# A nanobody interface on a DUF3253 domain-containing protein

The surface covered by the binder combined nonpolar helical side chains, neighbouring loops and several acidic residues. It belonged to a DUF3253 domain-containing protein from Alphaproteobacteria, and the binder was a nanobody (VHH) of 125 residues. Nothing here rests on binding measurements, as every structure and outcome was computed.

Target sequence, possibly one domain of the protein: MQKQSDNAVIDRTIMALLATLESGKSLDPTLVARQIAGPDEQKWRLVMKPIRARAIALAHDESLVILRKGKPADPDNFKGLYRLGPVE

Starting nanobody sequence: QVQLVESGGGLVQAGGSLRLSCAASGRIRIGDAIGWFRQAPGKEREFVAAIMWIIDITYYADSVKGRFTISRDNAKNTVYLQMNSLKPEDTAVYYCAALRVRQGRPITTSLVDYWGQGTQVTVSS

Modelled complex:
Amino acid sequence: MQKQSDNAVIDRTIMALLATLESGKSLDPTLVARQIAGPDEQKWRLVMKPIRARAIALAHDESLVILRKGKPADPDNFKGLYRLGPVE
Amino acid sequence: QVQLVESGGGLVQAGGSLRLSCAASGRIRIGDAIGWFRQAPGKEREFVAAIMWIIDITYYADSVKGRFTISRDNAKNTVYLQMNSLKPEDTAVYYCAALRVRQGRPITTSLVDYWGQGTQVTVSS
Repeated sequence: MQKQSDNAVIDRTIMALLATLESGKSLDPTLVARQIAGPDEQKWRLVMKPIRARAIALAHDESLVILRKGKPADPDNFKGLYRLGPVE
Repeated sequence: QVQLVESGGGLVQAGGSLRLSCAASGRIRIGDAIGWFRQAPGKEREFVAAIMWIIDITYYADSVKGRFTISRDNAKNTVYLQMNSLKPEDTAVYYCAALRVRQGRPITTSLVDYWGQGTQVTVSS
């Protein structure tokens, strides 16, 4: 069960990393996980599902765009690898 | 849906300091910024400073860097503009604004979704 304080950490991490992106780039959600949980894959991979859930919520809030193959995806209906982009 | 109320304007001598407040209410999105624009008589409204709502990333116009500091108090839903070393050319109506910063684009009035009603700052020589 994910606590609200965990959501706030994920949200801040996502938005901070998006703000540092170079023009035309997108954010790999595994970078968000490594920022939160460190470089050990056994640890950061455990936060990937919570990160996805927050990414969907932030997309609905129009705070970011979920990208699949470089294109905006429907936050309610996407599968597979995704990236995060700033809103234009 | 977002209401912004400015306060703290007034008359101050050149070289002085003034602190503006912007009380924000309503739904401010996680990716939004709150900031300040100003408009001198006969001039276009211009960007001054902004701070992201949930992270401590700040933006400043070149003309105010080193003199103005923007900050946020989340408990009070309030954004502050500390203005130091004020000059007569800082005289303007200062507007609080809710805006979305866009990557690769300058911060202009086109990015503003909500405005406050403004507070007058007058800097005498």

Residues are numbered sequentially along each chain, not by an antibody scheme. At the outset, the nanobody's three binding loops divided the site between them. CDR1 lay against the target's L58 and D61 to S63, CDR2 rested on the helix running from D11 to A19, and CDR3 reached L21, E62 and P86 to E88. Each round introduced one mutation into the template, meaning the best design up to that point.

## CDR1 and CDR3 along the acidic residues

The first round tested G31N in CDR1, where the glycine backbone formed a hydrogen bond with the target's S63. Predicted binding worsened with G31N. The variant could not be placed on the target with confidence, so its contacts were unknown. Glycine needs little room and allows unusual backbone angles, and either property may have mattered this close to the target.

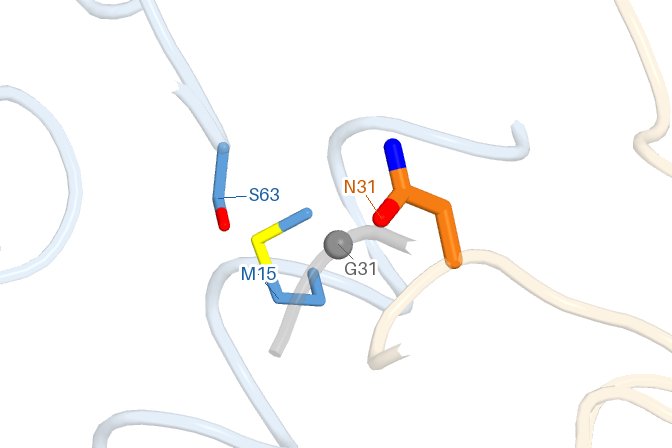
G31N near the target's M15 and S63, with the old side chain gray, the new one orange and target residues blue, as in all close-ups. Dashes in these pictures mark polar contacts in a single prediction; only those that persist from model to model count as bonds in the text.

Round 2 made R102H in CDR3. The arginine packed against the target's E88 and hydrogen-bonded to its backbone. The model forecast that recognition of the target would deteriorate, and it gave no reliable pose. Histidine is shorter and mostly uncharged at neutral pH, so it probably lacked both the reach and the charge that suited this glutamate.

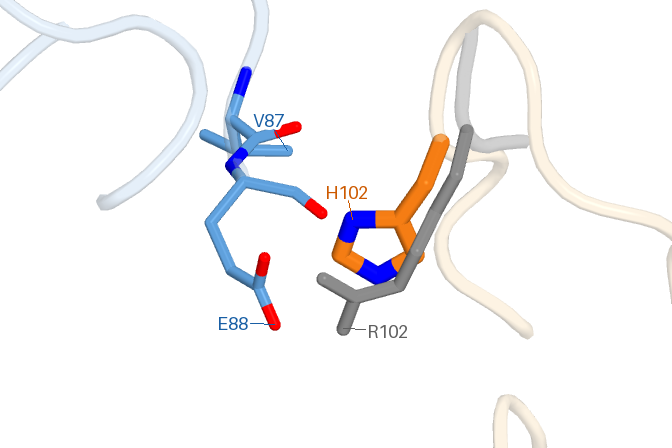
R102H with the target's V87 and E88.

Round 3 introduced I30F in CDR1, replacing a residue that packed on the target's L58 and made a backbone hydrogen bond to D61. The I30F variant was predicted to engage the target less strongly than the template did. Its position on the target was uncertain. Phenylalanine preserves hydrophobicity, but its broad, rigid ring may have been too large for the space beside L58.

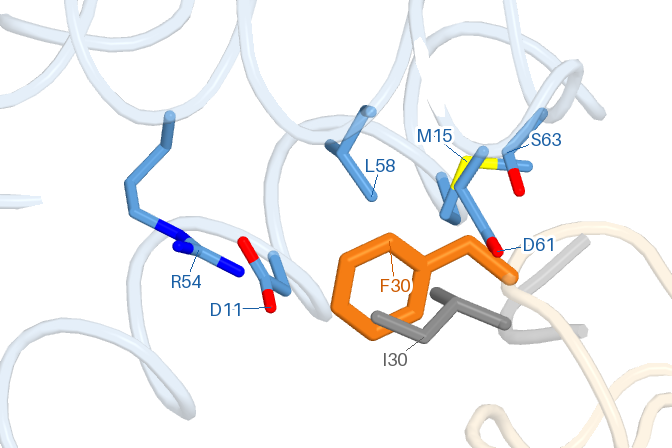
I30F, laid onto the earlier design's pose, with the target's D11, M15, R54, L58, D61 and S63.

Round 4 tested R100F in CDR3, where the arginine hydrogen-bonded to the backbone of the target's E62 and packed on V87. The model suggested that R100F hindered recognition, and no dependable complex emerged. An aromatic ring could in principle lie against valine, but it supplies neither a hydrogen-bond donor nor a positive charge near E62.

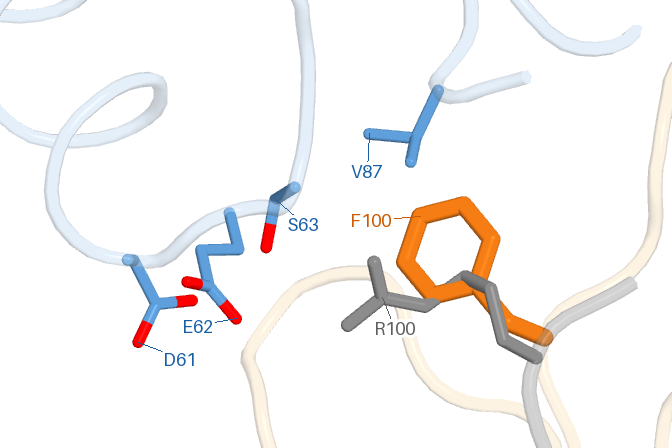
R100F with the target's D61, E62, S63 and V87.

Round 5 made R100V, replacing the same bridge between E62 and V87. Set against the template, the variant's predicted binding was judged worse. The pose was again unresolved. With a small nonpolar residue faring poorly as well as a large one, bulk alone seemed an unlikely explanation.

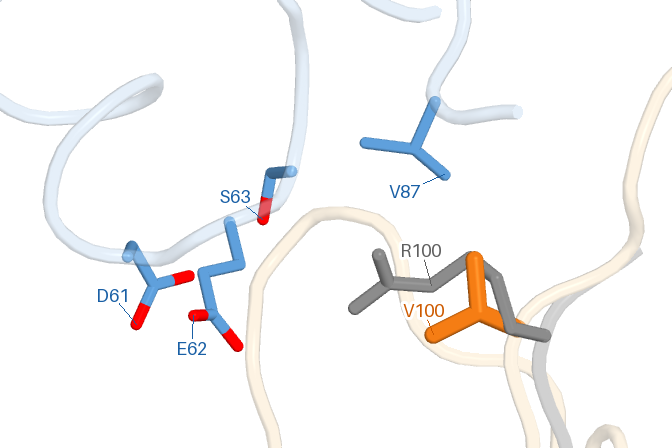
R100V with the target's D61, E62, S63 and V87.

Round 6 put a polar amide in place of that arginine through R100N. In terms of predicted binding, this was a step backward from the template. The model settled on no trustworthy arrangement. Asparagine can donate hydrogen bonds, but it is short and neutral, which suggested that polarity alone was insufficient.

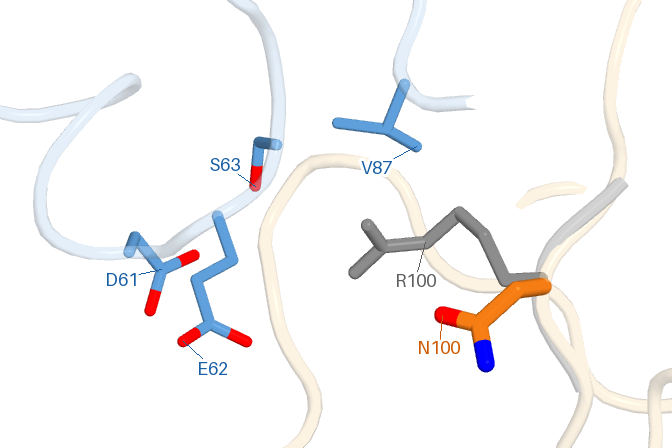
R100N, laid onto the earlier design's pose, with the target's D61, E62, S63 and V87.

Round 7 tested I30L, exchanging the isoleucine that contacted the target's L58 and D61 for its isomer. Computed binding held about level. Leucine kept the packing on L58 and the backbone hydrogen bond to D61, and added a backbone hydrogen bond to S63. Taken with I30F, this suggested that a medium-sized aliphatic residue suited the position, whatever its branching. The template retained isoleucine.

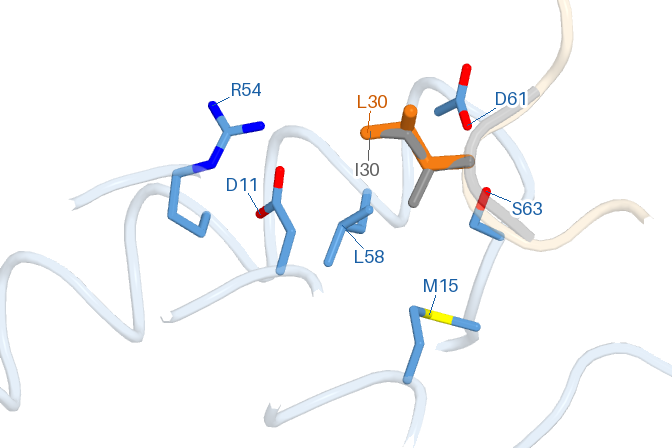
I30L with the target's D11, M15, R54, L58, D61 and S63.

## The CDR2 helix contact and CDR3 position 100

Round 8 made the same exchange in CDR2 with I54L. This isoleucine packed against D11, R12 and M15 on the target's helix. Recognition was expected to deteriorate with the mutation, and the variant had no convincing pose. Isoleucine branches nearer the backbone than leucine does, and that shape may have been needed to fit among these helical side chains.

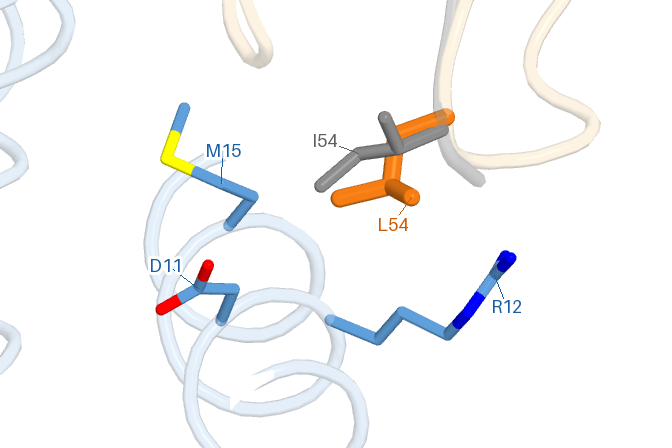
I54L with the target's D11, R12 and M15.

Round 9 introduced R100H at the arginine linking the target's E62 and V87. The modelled variant engaged the target less strongly than the template did. Its placement could not be established. Like asparagine, histidine offers hydrogen bonding without arginine's length or dependable charge, which plausibly accounted for their shared outcome.

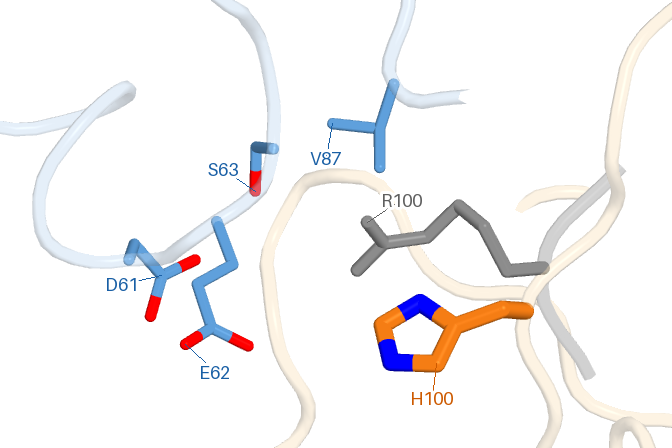
R100H with the target's D61, E62, S63 and V87.

Round 10 tested R100K, again replacing the residue that touched E62 and V87. The model suggested that R100K had little effect on recognition. Lysine made no persistent contact with the target, while the binder's I30 gained packing on D11. Arginine's particular contacts therefore appeared dispensable. A long, flexible, positive side chain near the acidic D61 and E62 was the feature that best fitted all the substitutions. Arginine stayed in the template.

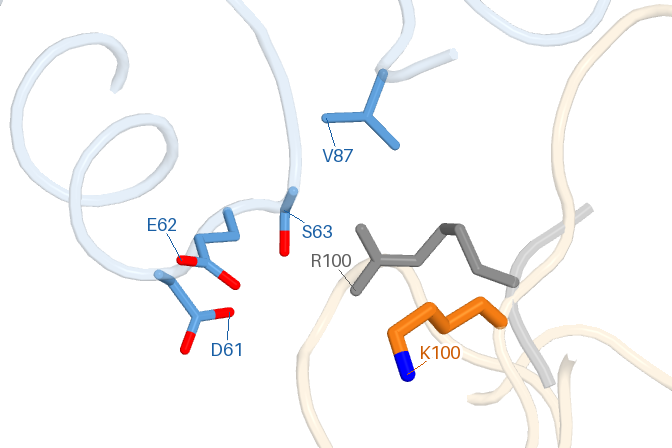
R100K with the target's D61, E62, S63 and V87.

Round 11 made I57V in CDR2, at a residue that only grazed the target's A19. When the variant was compared with the template, its predicted binding was judged better. Valine likewise just brushed A19, but the binder's I30 gained packing on D11 and its R105 formed a hydrogen bond to the backbone of E88. The local contacts did not explain the gain, although removing a methyl group may have let the loops settle differently. I57V was carried forward.

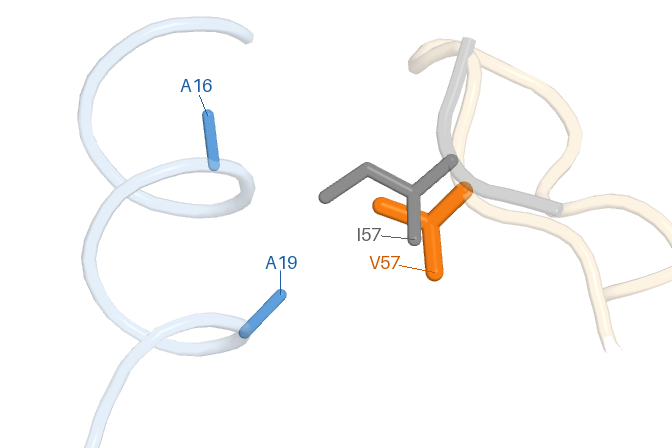
I57V with the target's A16 and A19.

## CDR3 against the target's loops

Round 12 introduced Q103P. In the template, the glutamine hydrogen-bonded to the backbone of the target's L21, packed on P86 and shared a backbone-to-backbone hydrogen bond with V87. In terms of predicted binding, Q103P was an improvement over the template.

Proline gave up both hydrogen bonds and packed against A19, L21 and P86. Elsewhere, the binder's I30 gained contact with M15, and R105 traded its hydrogen bond to the E88 backbone for a salt bridge with that residue. The nonpolar ring probably suited this hydrophobic cluster and may also have stiffened CDR3. The template now carried I57V+Q103P.

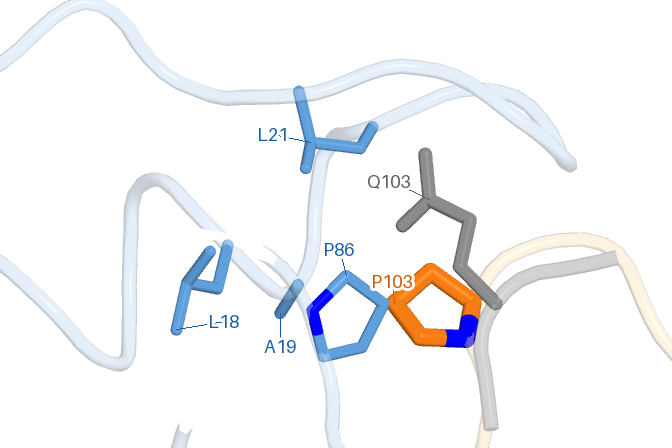
Q103P, with the old binder laid onto the new pose, beside the target's L18, A19, L21 and P86.

Round 13 tested P103A, removing the ring that lay against the target's A19, L21 and P86. Binding worsened in the prediction. Alanine kept the P86 contact and restored the backbone hydrogen bond with V87, but no longer packed on A19 or L21. The contact of I30 with M15 and the salt bridge from R105 to E88 also disappeared. Proline's advantage thus seemed to come from its ring and not merely from the removal of glutamine, and proline was kept.

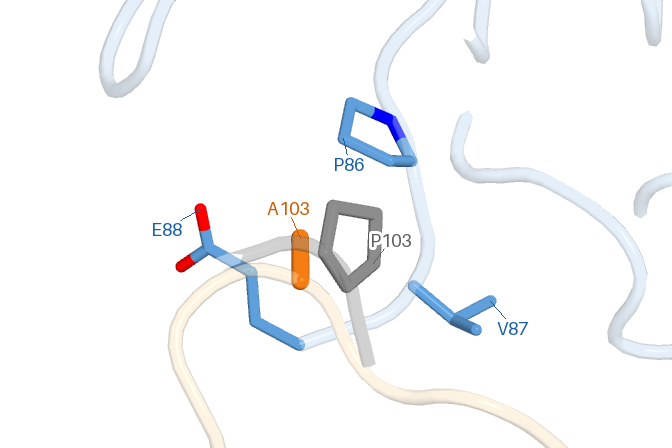
P103A, with the old binder laid onto the new pose, beside the target's P86, V87 and E88.

Round 14 repeated R100F on the current template, in which the arginine's only steady contact was packing on the target's V87. The model indicated that recognition would deteriorate sharply, and it could not locate the variant reliably. Since the arginine no longer hydrogen-bonded to E62, loss of that bond could not be the cause. Charge and flexibility remained the likelier requirements.

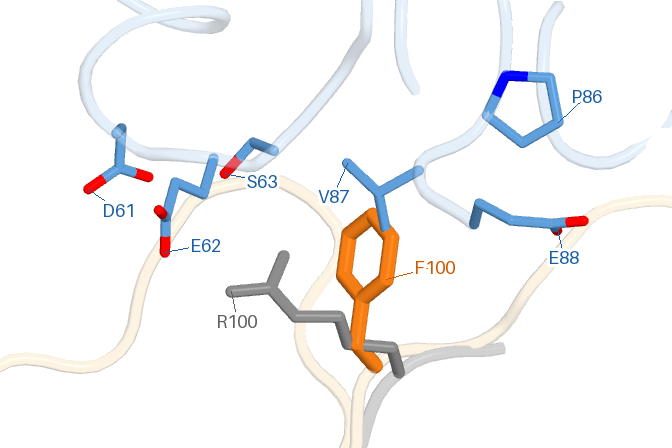
R100F, laid onto the earlier design's pose, with the target's D61, E62, S63, P86, V87 and E88.

## The CDR1 contact and the interface margins

Round 15 made G31I at the glycine whose backbone bonded to the target's S63. The G31I variant was predicted to engage the target far less strongly than the template did. No credible pose was obtained. Both a polar and a nonpolar side chain had now been disfavored here, consistent with a need for glycine's small size or backbone freedom.

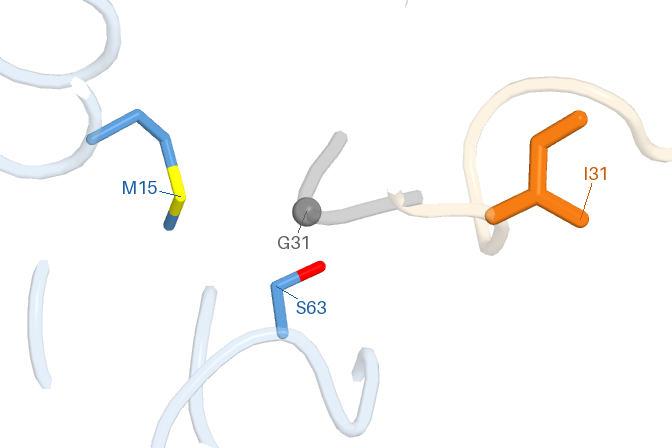
G31I, laid onto the earlier design's pose, with the target's M15 and S63.

Round 16 tested W53R in CDR2, where the tryptophan had no lasting contact with the target. The model suggested that W53R enhanced recognition. Arginine made no lasting contact either, while the binder's I30 gained packing on D61 and lost it on D11 and M15. These shifts offered no clear explanation, although a change in loop shape or a longer-range attraction to the acidic residues was possible. W53R joined the template.

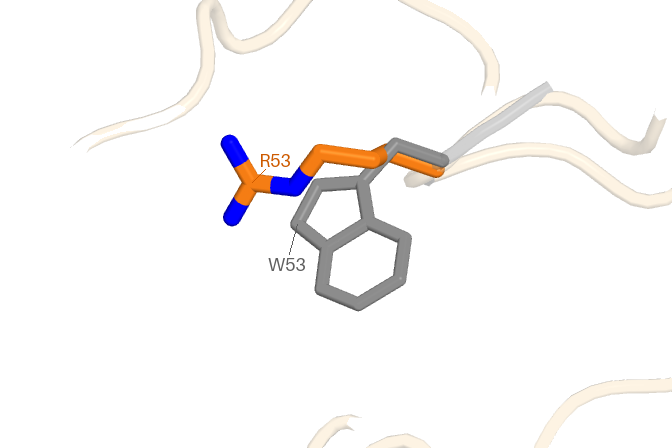
W53R, with no target residue close enough to be drawn.

Round 17 reversed a charge in CDR3 with R105D. In this template, the arginine packed on the target's S23. Assessed against the template, the variant's predicted binding was judged roughly equivalent. Aspartate formed a hydrogen bond to S23, apparently exchanging one modest contact for another. Positive charge was therefore not needed at every CDR3 arginine. The mutation was not retained.

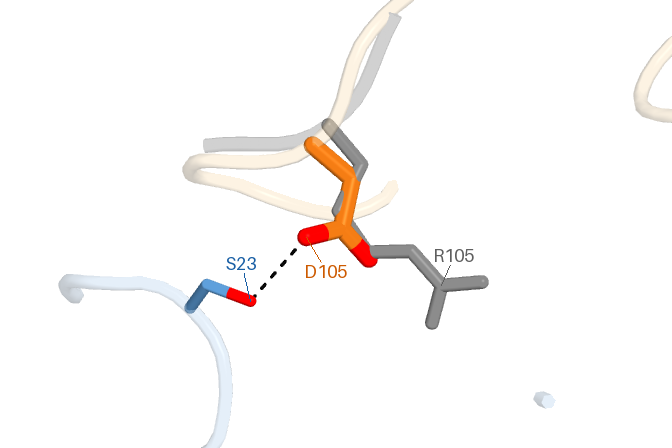
R105D with the target's S23.

Round 18 introduced R29I in CDR1. The arginine packed on the target's D61 and E62 and formed a salt bridge with E62. In terms of predicted binding, R29I was a large step backward from the template. The complex could not be modelled with any assurance. Isoleucine cannot pair with a carboxylate, so it probably left these acidic residues facing a nonpolar group in place of a countercharge.

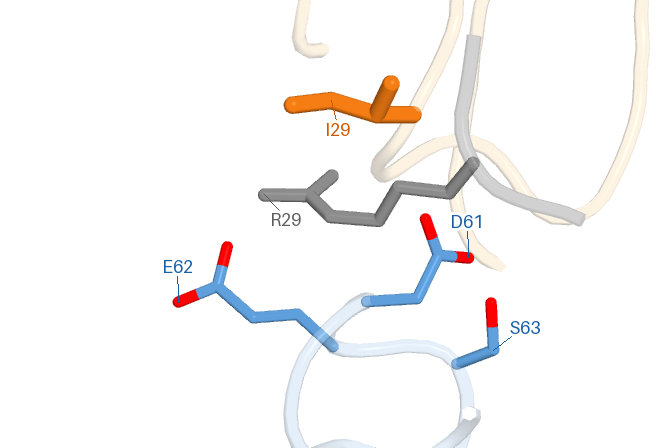
R29I, laid onto the earlier design's pose, with the target's D61, E62 and S63.

## What this surface asks of a binder

The best design overall carried W53R+I57V+Q103P. It was predicted to bind far better than the starting nanobody, and its interface was modelled with confidence.

Final nanobody sequence: QVQLVESGGGLVQAGGSLRLSCAASGRIRIGDAIGWFRQAPGKEREFVAAIMRIIDVTYYADSVKGRFTISRDNAKNTVYLQMNSLKPEDTAVYYCAALRVRPGRPITTSLVDYWGQGTQVTVSS

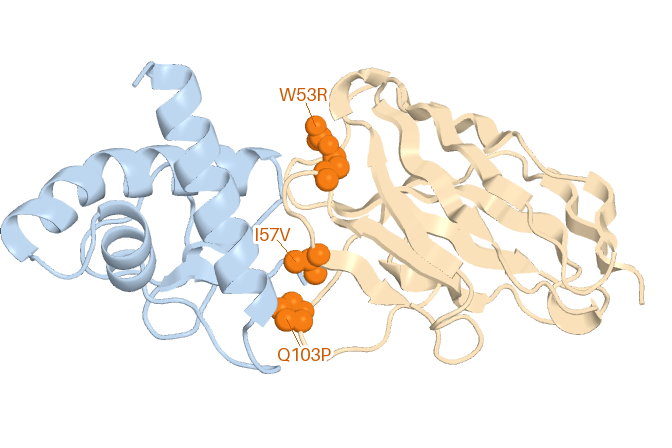
The whole final complex, with the target pale blue, the binder pale orange and side chains that differ from the start shown as orange spheres.

The predictions favored long, positive side chains facing the target's acidic residues. In the final model, the binder's R29 formed a salt bridge with E62 and R102 formed one with E88, while position 100, beside V87, had accepted arginine or lysine. Position 105, near S23, tolerated either charge.

At the nonpolar contacts, the predictions favored particular shapes: isoleucine or leucine at binder position 30 against the target's L58, isoleucine at 54 against D11, R12 and M15, and proline at 103 against A19, L21 and P86. The binder's I55 also packed on the helix but was never varied. Glycine was preferred at 31, where the backbone met S63. Arginine at 53 and valine at 57 were favored for reasons their own contacts did not reveal.

The changes to avoid, on these predictions, were neutral replacements at 29, 100 or 102, a side chain at 31, an aromatic ring at 30, leucine at 54 and loss of the proline ring at 103.